Student: The target is a ferrous iron transporter FeoA-like domain-containing protein from Chloroflexota: MKQESTSPSNTLPLSLTPQGETVLIEQIRGGKKMRQRLMDLGLNQGARIRIIKNEMPGPLIIAVKKDGRLALGRGMSQKIMVTLVREDNPSGEK

The starting nanobody, numbered sequentially, is: QVQLVESGGGLVQAGGSLRLSCAASGRTSSLRVMGWFRQAQGKEREFVATIFFESGSTYYTNSVKGRFTISRDDATNTVYLQMNSLKPEDTAIYYCAAVQLVTDSSTGQRRLLLYWGQGTQVTVSS

Predicted starting complex, target first:
Amino acid sequence: MKQESTSPSNTLPLSLTPQGETVLIEQIRGGKKMRQRLMDLGLNQGARIRIIKNEMPGPLIIAVKKDGRLALGRGMSQKIMVTLVREDNPSGEK
Amino acid sequence: QVQLVESGGGLVQAGGSLRLSCAASGRTSSLRVMGWFRQAQGKEREFVATIFFESGSTYYTNSVKGRFTISRDDATNTVYLQMNSLKPEDTAIYYCAAVQLVTDSSTGQRRLLLYWGQGTQVTVSS
């Protein structure tokens, strides 16, 4: 019996991102209109977002920029690819 | 290293039911999320359902709400997808996905790692 796993990826759909995590948008999969709409909401490549609520019922709730909260439809969230924010400056100061 | 093995696919008539399972093995500590995606021939892989381990919360794509139920066996890292009232449009290869939070002990750097299974075929005849 042979079972082959795929190599893991550090990029994942926003819809799979656990609550409480802060992530960086790496790529938006979608048409030009969808990408433009997301950009108008501040959800562009390189944007930082925090997952506030990712549970049923209801939309995905995220925080963008100065704690602005947005509700995203789940169809959109599966097309937004993210990574966990890399900490370049160790948390010596809080 | 996490390995995901899906099973339970097959051929079923419209209106029928199937239960898929996905067993996670290997270094399964700190798995946070498991879920199901599907890919129909000629289409992109699309989200179907997730279960978040910490909260127990579930989420489904709109086309399967009320028909599909994701669940987890607390004693193992195995999740199930109960698929009822199947339609020909549900025909696809179904993939299990898992998300692991890993922390590098030397640097403290955290990463989310996404693993995929090999897929199991579900075919719904009209």

Tutor: All the structures and binding effects we discuss are computed predictions, not measurements.

Student: What does the first step, R110→G in the binder's CDR3, do?

Tutor: Predicted affinity is lower. R110 forms a salt bridge with the target's E21, which glycine cannot supply. The variant has no reliable pose, so blaming the lost charge pair is an inference.

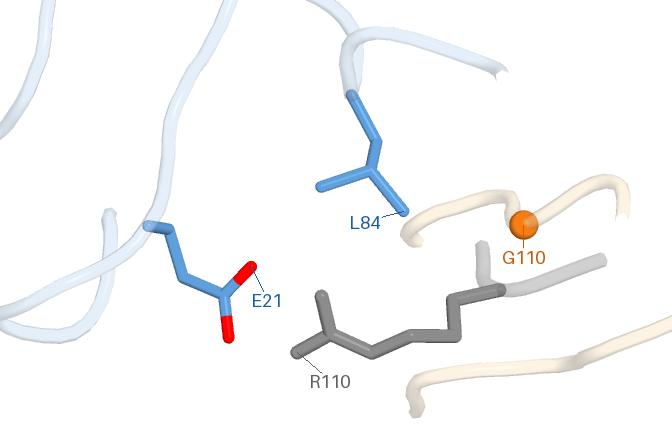
R110→G near target E21 and L84, with the old side chain gray, the new one orange and target residues blue. Only one of the repeated predictions is pictured each time, with dashes for its possible hydrogen bonds; the description keeps to bonds found in a majority of the models.

Student: And R32→S, in CDR1?

Tutor: The predicted effect is negative. R32 also pairs with target E21, and serine is short and uncharged. The pose is again uncertain, but that glutamate seems to favor having both arginines.

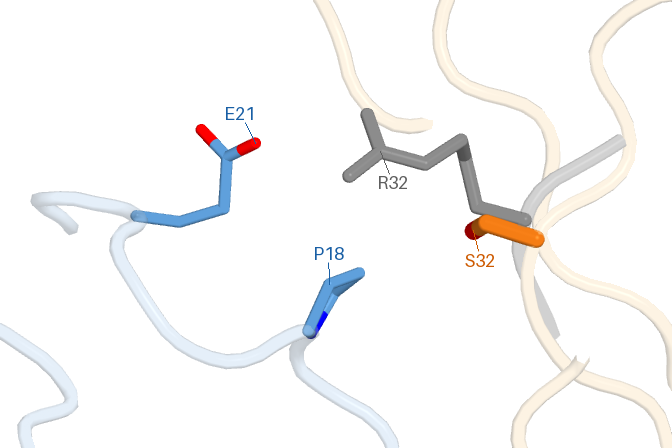
R32→S near target P18 and E21.

Student: What about R111→G with L114→V in CDR3?

Tutor: The pair is expected to reduce affinity sharply. R111 only grazes target L84, whereas L114 packs against S9 and L12 and makes a backbone hydrogen bond with S9. Valine's shorter reach or glycine's flexibility could matter, but no dependable pose emerges.

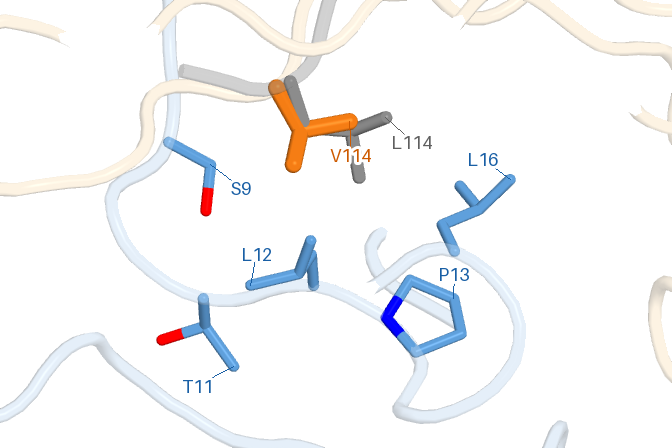
L114→V near target S9, L12 and L16.

Student: How do their neighbors L112→V and L113→Y fare together?

Tutor: Predicted affinity is much lower. L112 rests on target P18 and L84, and L113 on P8 and N10. A smaller side chain beside a bulkier one may spoil this fit, though the new pose is too uncertain to say.

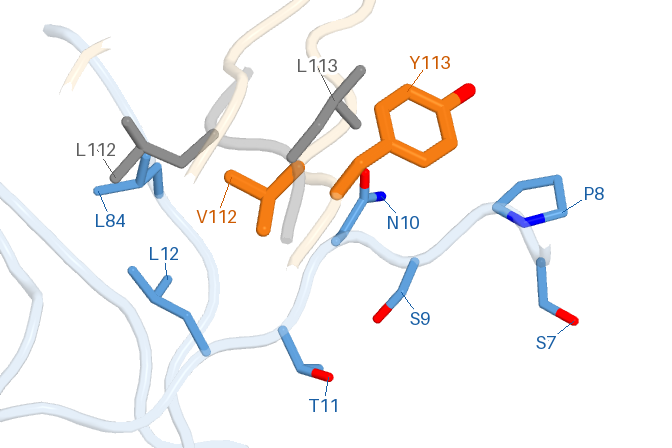
L112→V and L113→Y near target P8, N10, L12 and L84.

Student: What happens with L101→G, also in CDR3?

Tutor: It is expected to enhance affinity, and it enters the working design. L101 just brushes target E21 and L84, and glycine makes no consistent contact. The contacts don't explain the gain; perhaps the loop settles more easily.

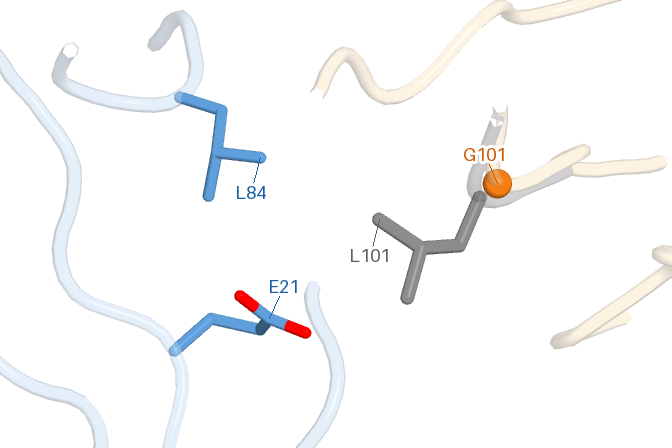
L101→G near target E21 and L84.

Student: And S57→N with Y59→I, in CDR2?

Tutor: The predicted effect is strongly positive, so both join G101 in the working design. Like serine, N57 hydrogen-bonds to target E55, but its amide, both donor and acceptor, also reaches Q19 and the N54 backbone. I59 keeps tyrosine's packing on target M56 and R74 while adding S15, N54 and E55. Elsewhere, binder V33 and L114 gain contact with target L16. Neither substitution can take the credit alone.

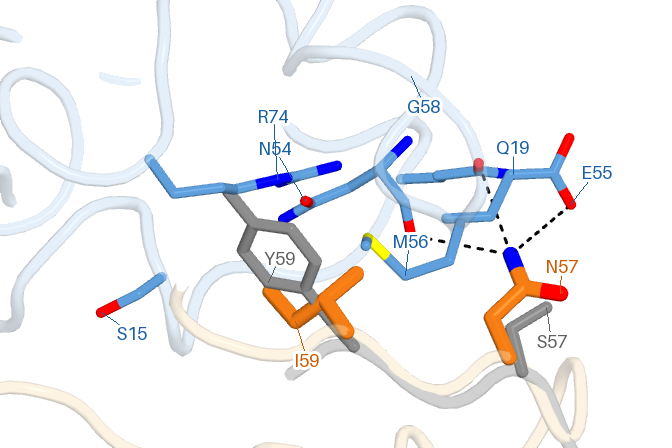
S57→N and Y59→I near target S15, Q19, N54, E55, M56 and R74.

Student: What comes of T50→K in CDR2 with Y115→F in CDR3?

Tutor: Predicted affinity is far lower than the working design's. F115 lies against target P8, as tyrosine does. K50 keeps threonine's hydrogen bond to the target's S15 backbone but loses its packing on L16, as do binder V33 and F52. A long, charged side chain may suit this hydrophobic spot poorly, though the two effects aren't separated.

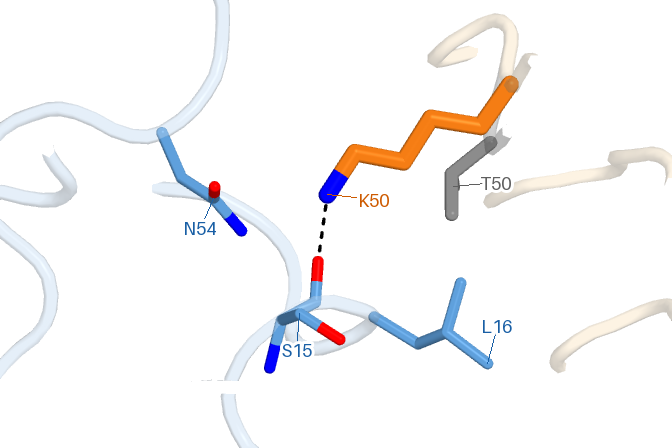
T50→K near target S15, L16 and N54.

Student: What does G35→P do, at the end of CDR1?

Tutor: It is expected to reduce affinity. Proline packs against target L16, which glycine hardly reaches. However, binder V33 loses L16, and framework F47 trades its S15 contact and its backbone hydrogen bond to Q78 for L16. Filling this space seems to disturb the neighbors.

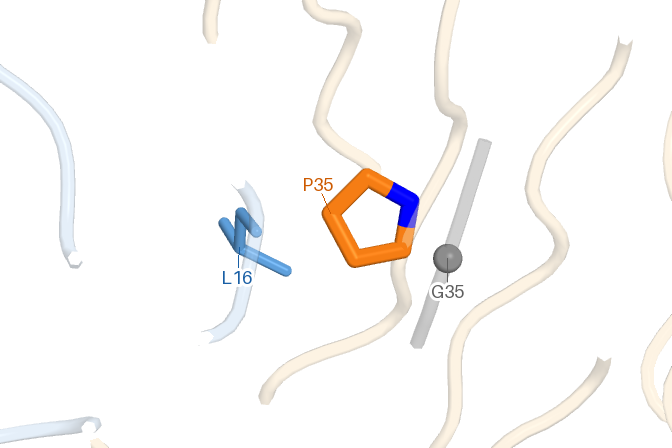
G35→P near target L16.

Student: And Y115→I by itself?

Tutor: Predicted affinity is about the same, and Y115 stays. The contact with target P8 disappears, while binder E44 gains a salt bridge with K79 and binder R111 a hydrogen bond to N10. Either these compensate or the ring contributes little.

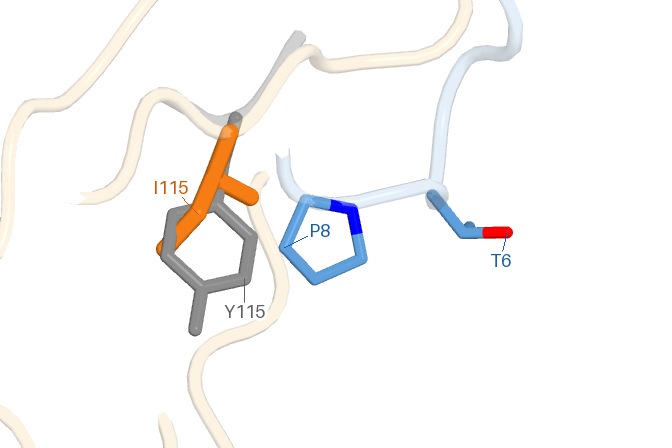
Y115→I near target T6 and P8.

Student: How about V99→I with L114→P in CDR3?

Tutor: The predicted effect is strongly negative. I99 keeps valine's contacts with target L12 and L16. P114 leaves both leucines for N10 and loses the backbone bond with S9, plausibly because proline lacks an amide hydrogen. Binder T50 and N57 also lose hydrogen bonds. Proline is the likelier cause, but it isn't isolated.

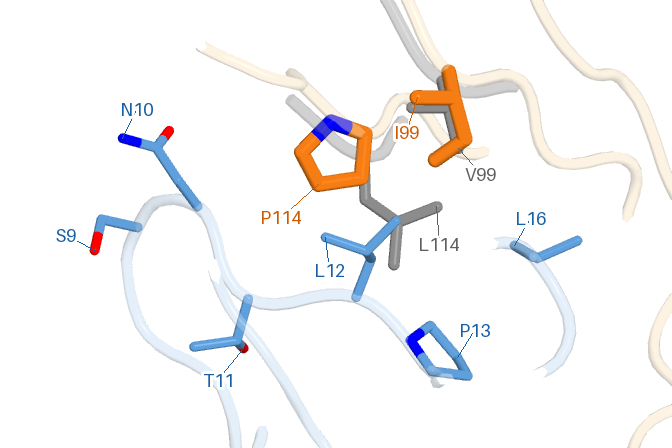
V99→I and L114→P near target S9, N10, L12 and L16.

Student: What about G35→L with R111→K?

Tutor: Together they are expected to reduce affinity greatly. Position 111 stays marginal, grazing target V85 instead of L84. L35 presses on target L16, the pose shifts, and binder V33 and F37 lose that leucine. This resembles the proline variant and suggests crowding at 35, although lysine may contribute.

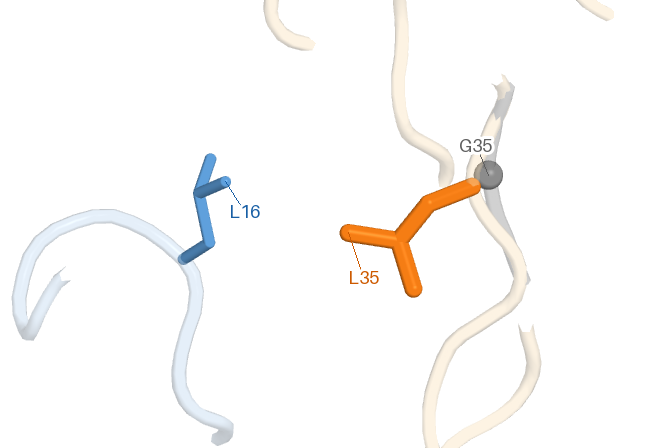
G35→L near target L16, with the old binder laid onto the new pose.

Student: What does L114→Q do alone?

Tutor: Predicted affinity is lower. Glutamine still lies against target L12 and L16, but the backbone bond with S9 goes, as does binder N57's bond to Q19. A polar amide is probably a poorer partner for two leucines.

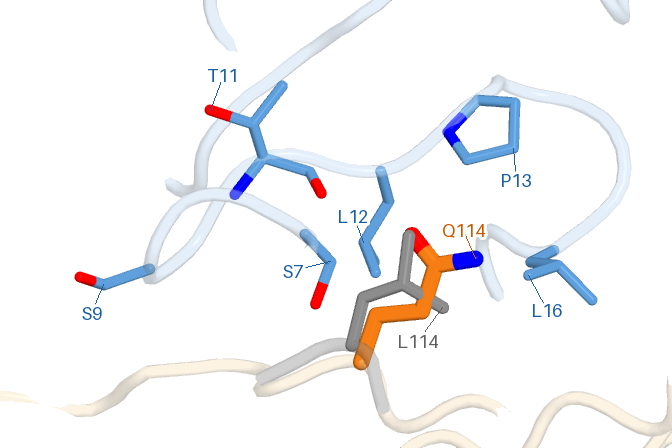
L114→Q near target S9, L12 and L16.

Student: And F52→Y in CDR2?

Tutor: That is expected to reduce affinity substantially. F52 covers target L16, T17, P18 and N54. Tyrosine hydrogen-bonds to N54 and the S15 backbone but gives up L16 and T17, while binder T50 loses its own bond to S15. The new polar contacts apparently don't repay the disruption.

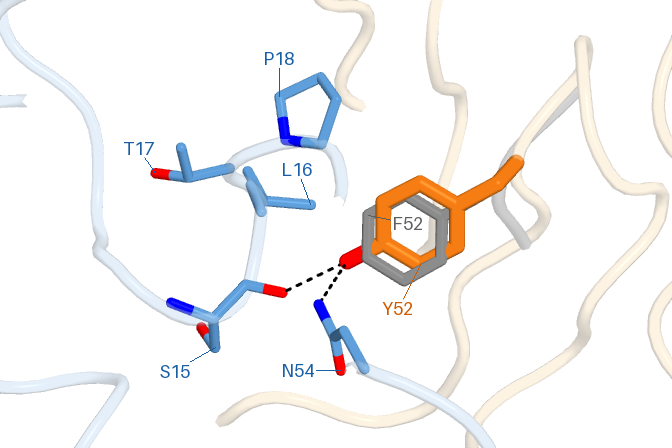
F52→Y near target S15, L16, T17, P18 and N54.

Student: How does V33→L fare in CDR1?

Tutor: Its predicted effect is strongly negative. Valine touches both L16 and P18 on the target, and leucine keeps only L16. Binder T50 and N57 also lose their bonds to S15 and Q19, suggesting that the longer side chain unsettles CDR2.

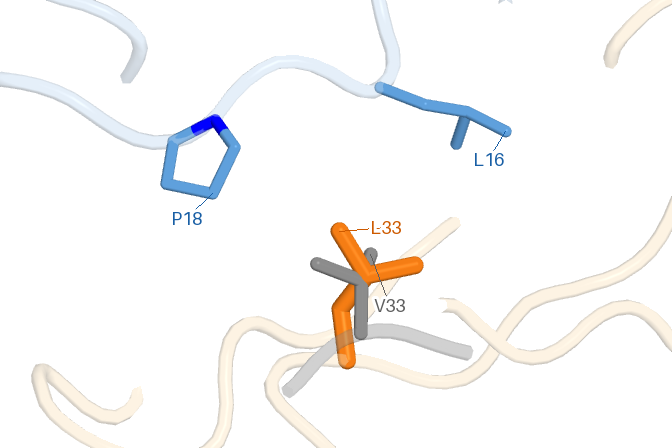
V33→L near target L16 and P18.

Student: What about N57→S with T58→I in CDR2?

Tutor: Predicted affinity is lower. S57 still touches target E55 but makes none of asparagine's hydrogen bonds, and I58 loses threonine's backbone bond with M56. That fits a useful polar network here, without showing which loss costs more.

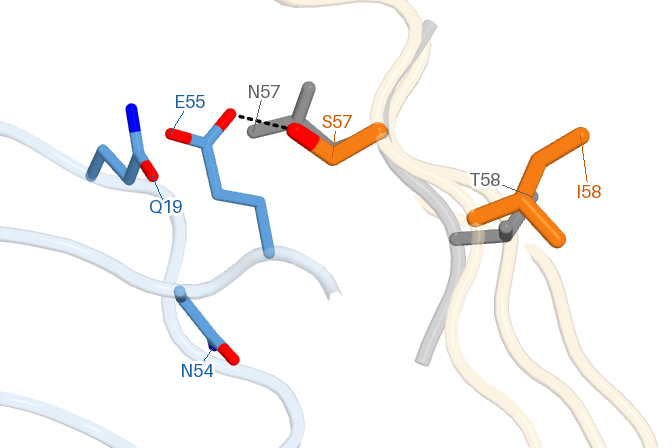
N57→S and T58→I near target Q19, N54 and E55.

Student: And R111→L?

Tutor: The predicted effect is roughly neutral, so R111 remains. Arginine skims target L84, and leucine skims L84 and N10. Binder Q109 loses its bond to the E87 backbone without evident cost. Position 111 seems not to need a charge.

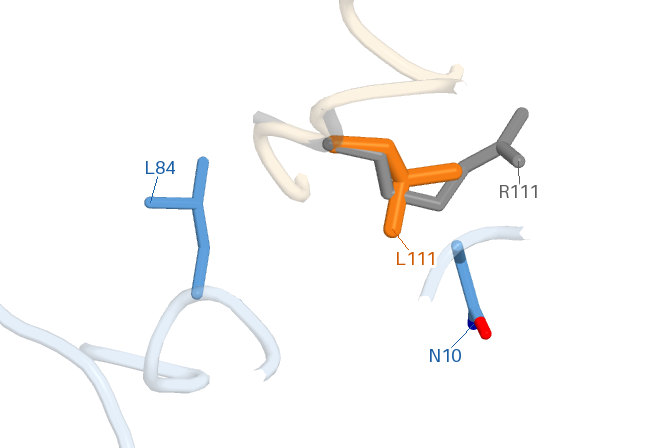
R111→L near target N10 and L84.

Student: What happens with F52→Q?

Tutor: It is expected to reduce affinity. Glutamine hydrogen-bonds to the target's Q19 backbone but loses all the ring's packing, and binder T50, N57 and T58 each lose a hydrogen bond. As with tyrosine, a polar gain seems a poor trade for covering L16 and T17.

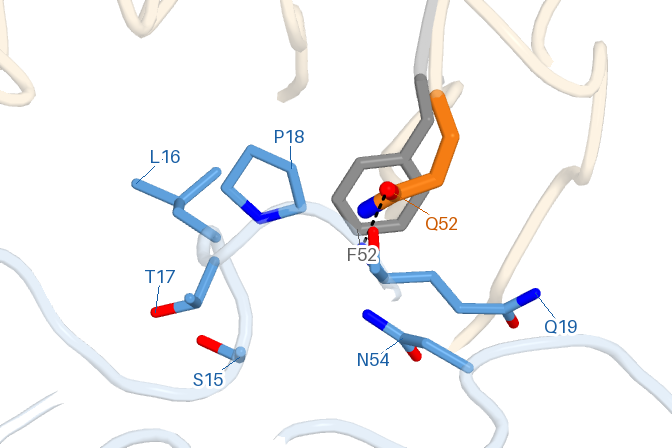
F52→Q near target L16, T17, P18, Q19 and N54.

Student: How about R110→N with L112→K?

Tutor: Predicted affinity is much lower, and no trustworthy pose results. In the working design, R110 pairs with target E21 and leans on L84, while L112 sits against L12 and L84. Removing one charge and putting another beside those leucines could both hurt.

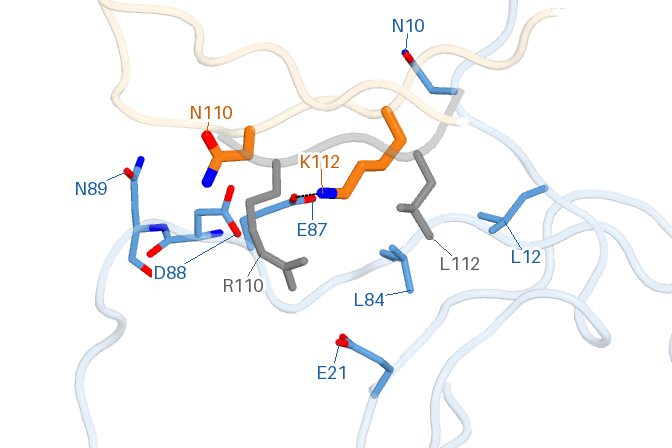
R110→N and L112→K near target L12, E21 and L84.

Student: And L112→P?

Tutor: The predicted effect is large and negative. Proline keeps target L12 and L84 and adds N10, but binder L113 loses N10, and Q109 loses its bonds to the V85 and E87 backbones. The rigid ring may reshape CDR3.

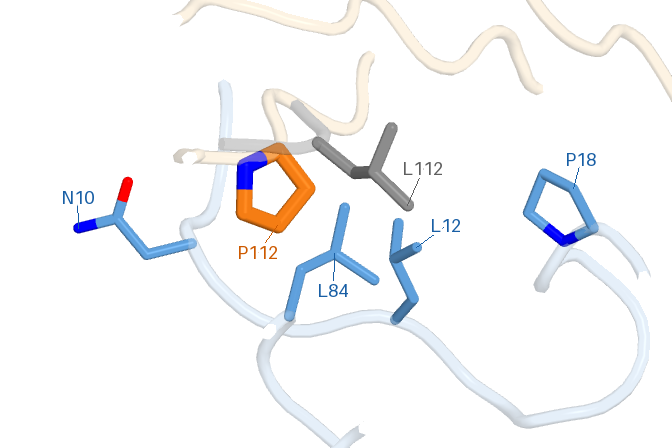
L112→P near target N10, L12 and L84.

Student: Which design comes out best overall?

Tutor: The working design carrying S57→N, Y59→I and L101→G has a confidently modelled interface and much higher predicted affinity than the start: QVQLVESGGGLVQAGGSLRLSCAASGRTSSLRVMGWFRQAQGKEREFVATIFFESGNTIYTNSVKGRFTISRDDATNTVYLQMNSLKPEDTAIYYCAAVQGVTDSSTGQRRLLLYWGQGTQVTVSS

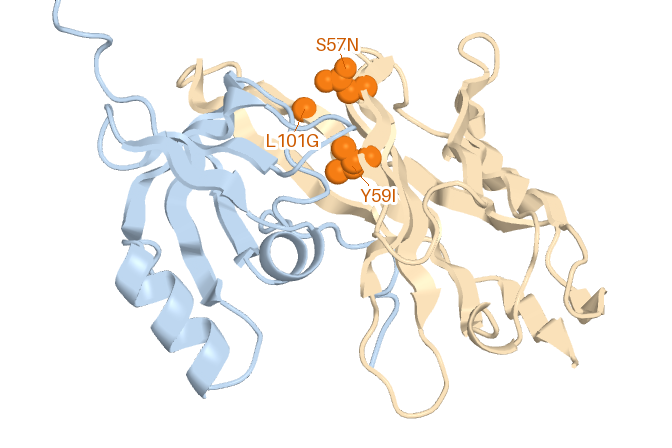
The final complex, with the target pale blue, the binder pale orange and the changed side chains as orange spheres.

Student: So what does this target want from a binder?

Tutor: The predictions favor close hydrophobic packing around target L12, L16, P18 and L84, supplied by a compact V33, a nonpolar ring at F52, and leucines at 112 and 114, with F37 and V99 alongside. Around that core, they favor arginines at 32 and 110 for target E21, a small hydrogen-bonding T50, and N57 with I59 along target N54 to M56. The backbone bonds from T58 to target M56 and L114 to target S9 appear worth keeping.

They prefer glycine at binder positions 35 and 101, while 111 and 115 allow some variation. They disfavor extra bulk at 33 or 35, polar replacements at 52 or 114, and proline at 112. Lysine at 50 or 112 and proline at 114 also look unfavorable, though each appears only in a paired step.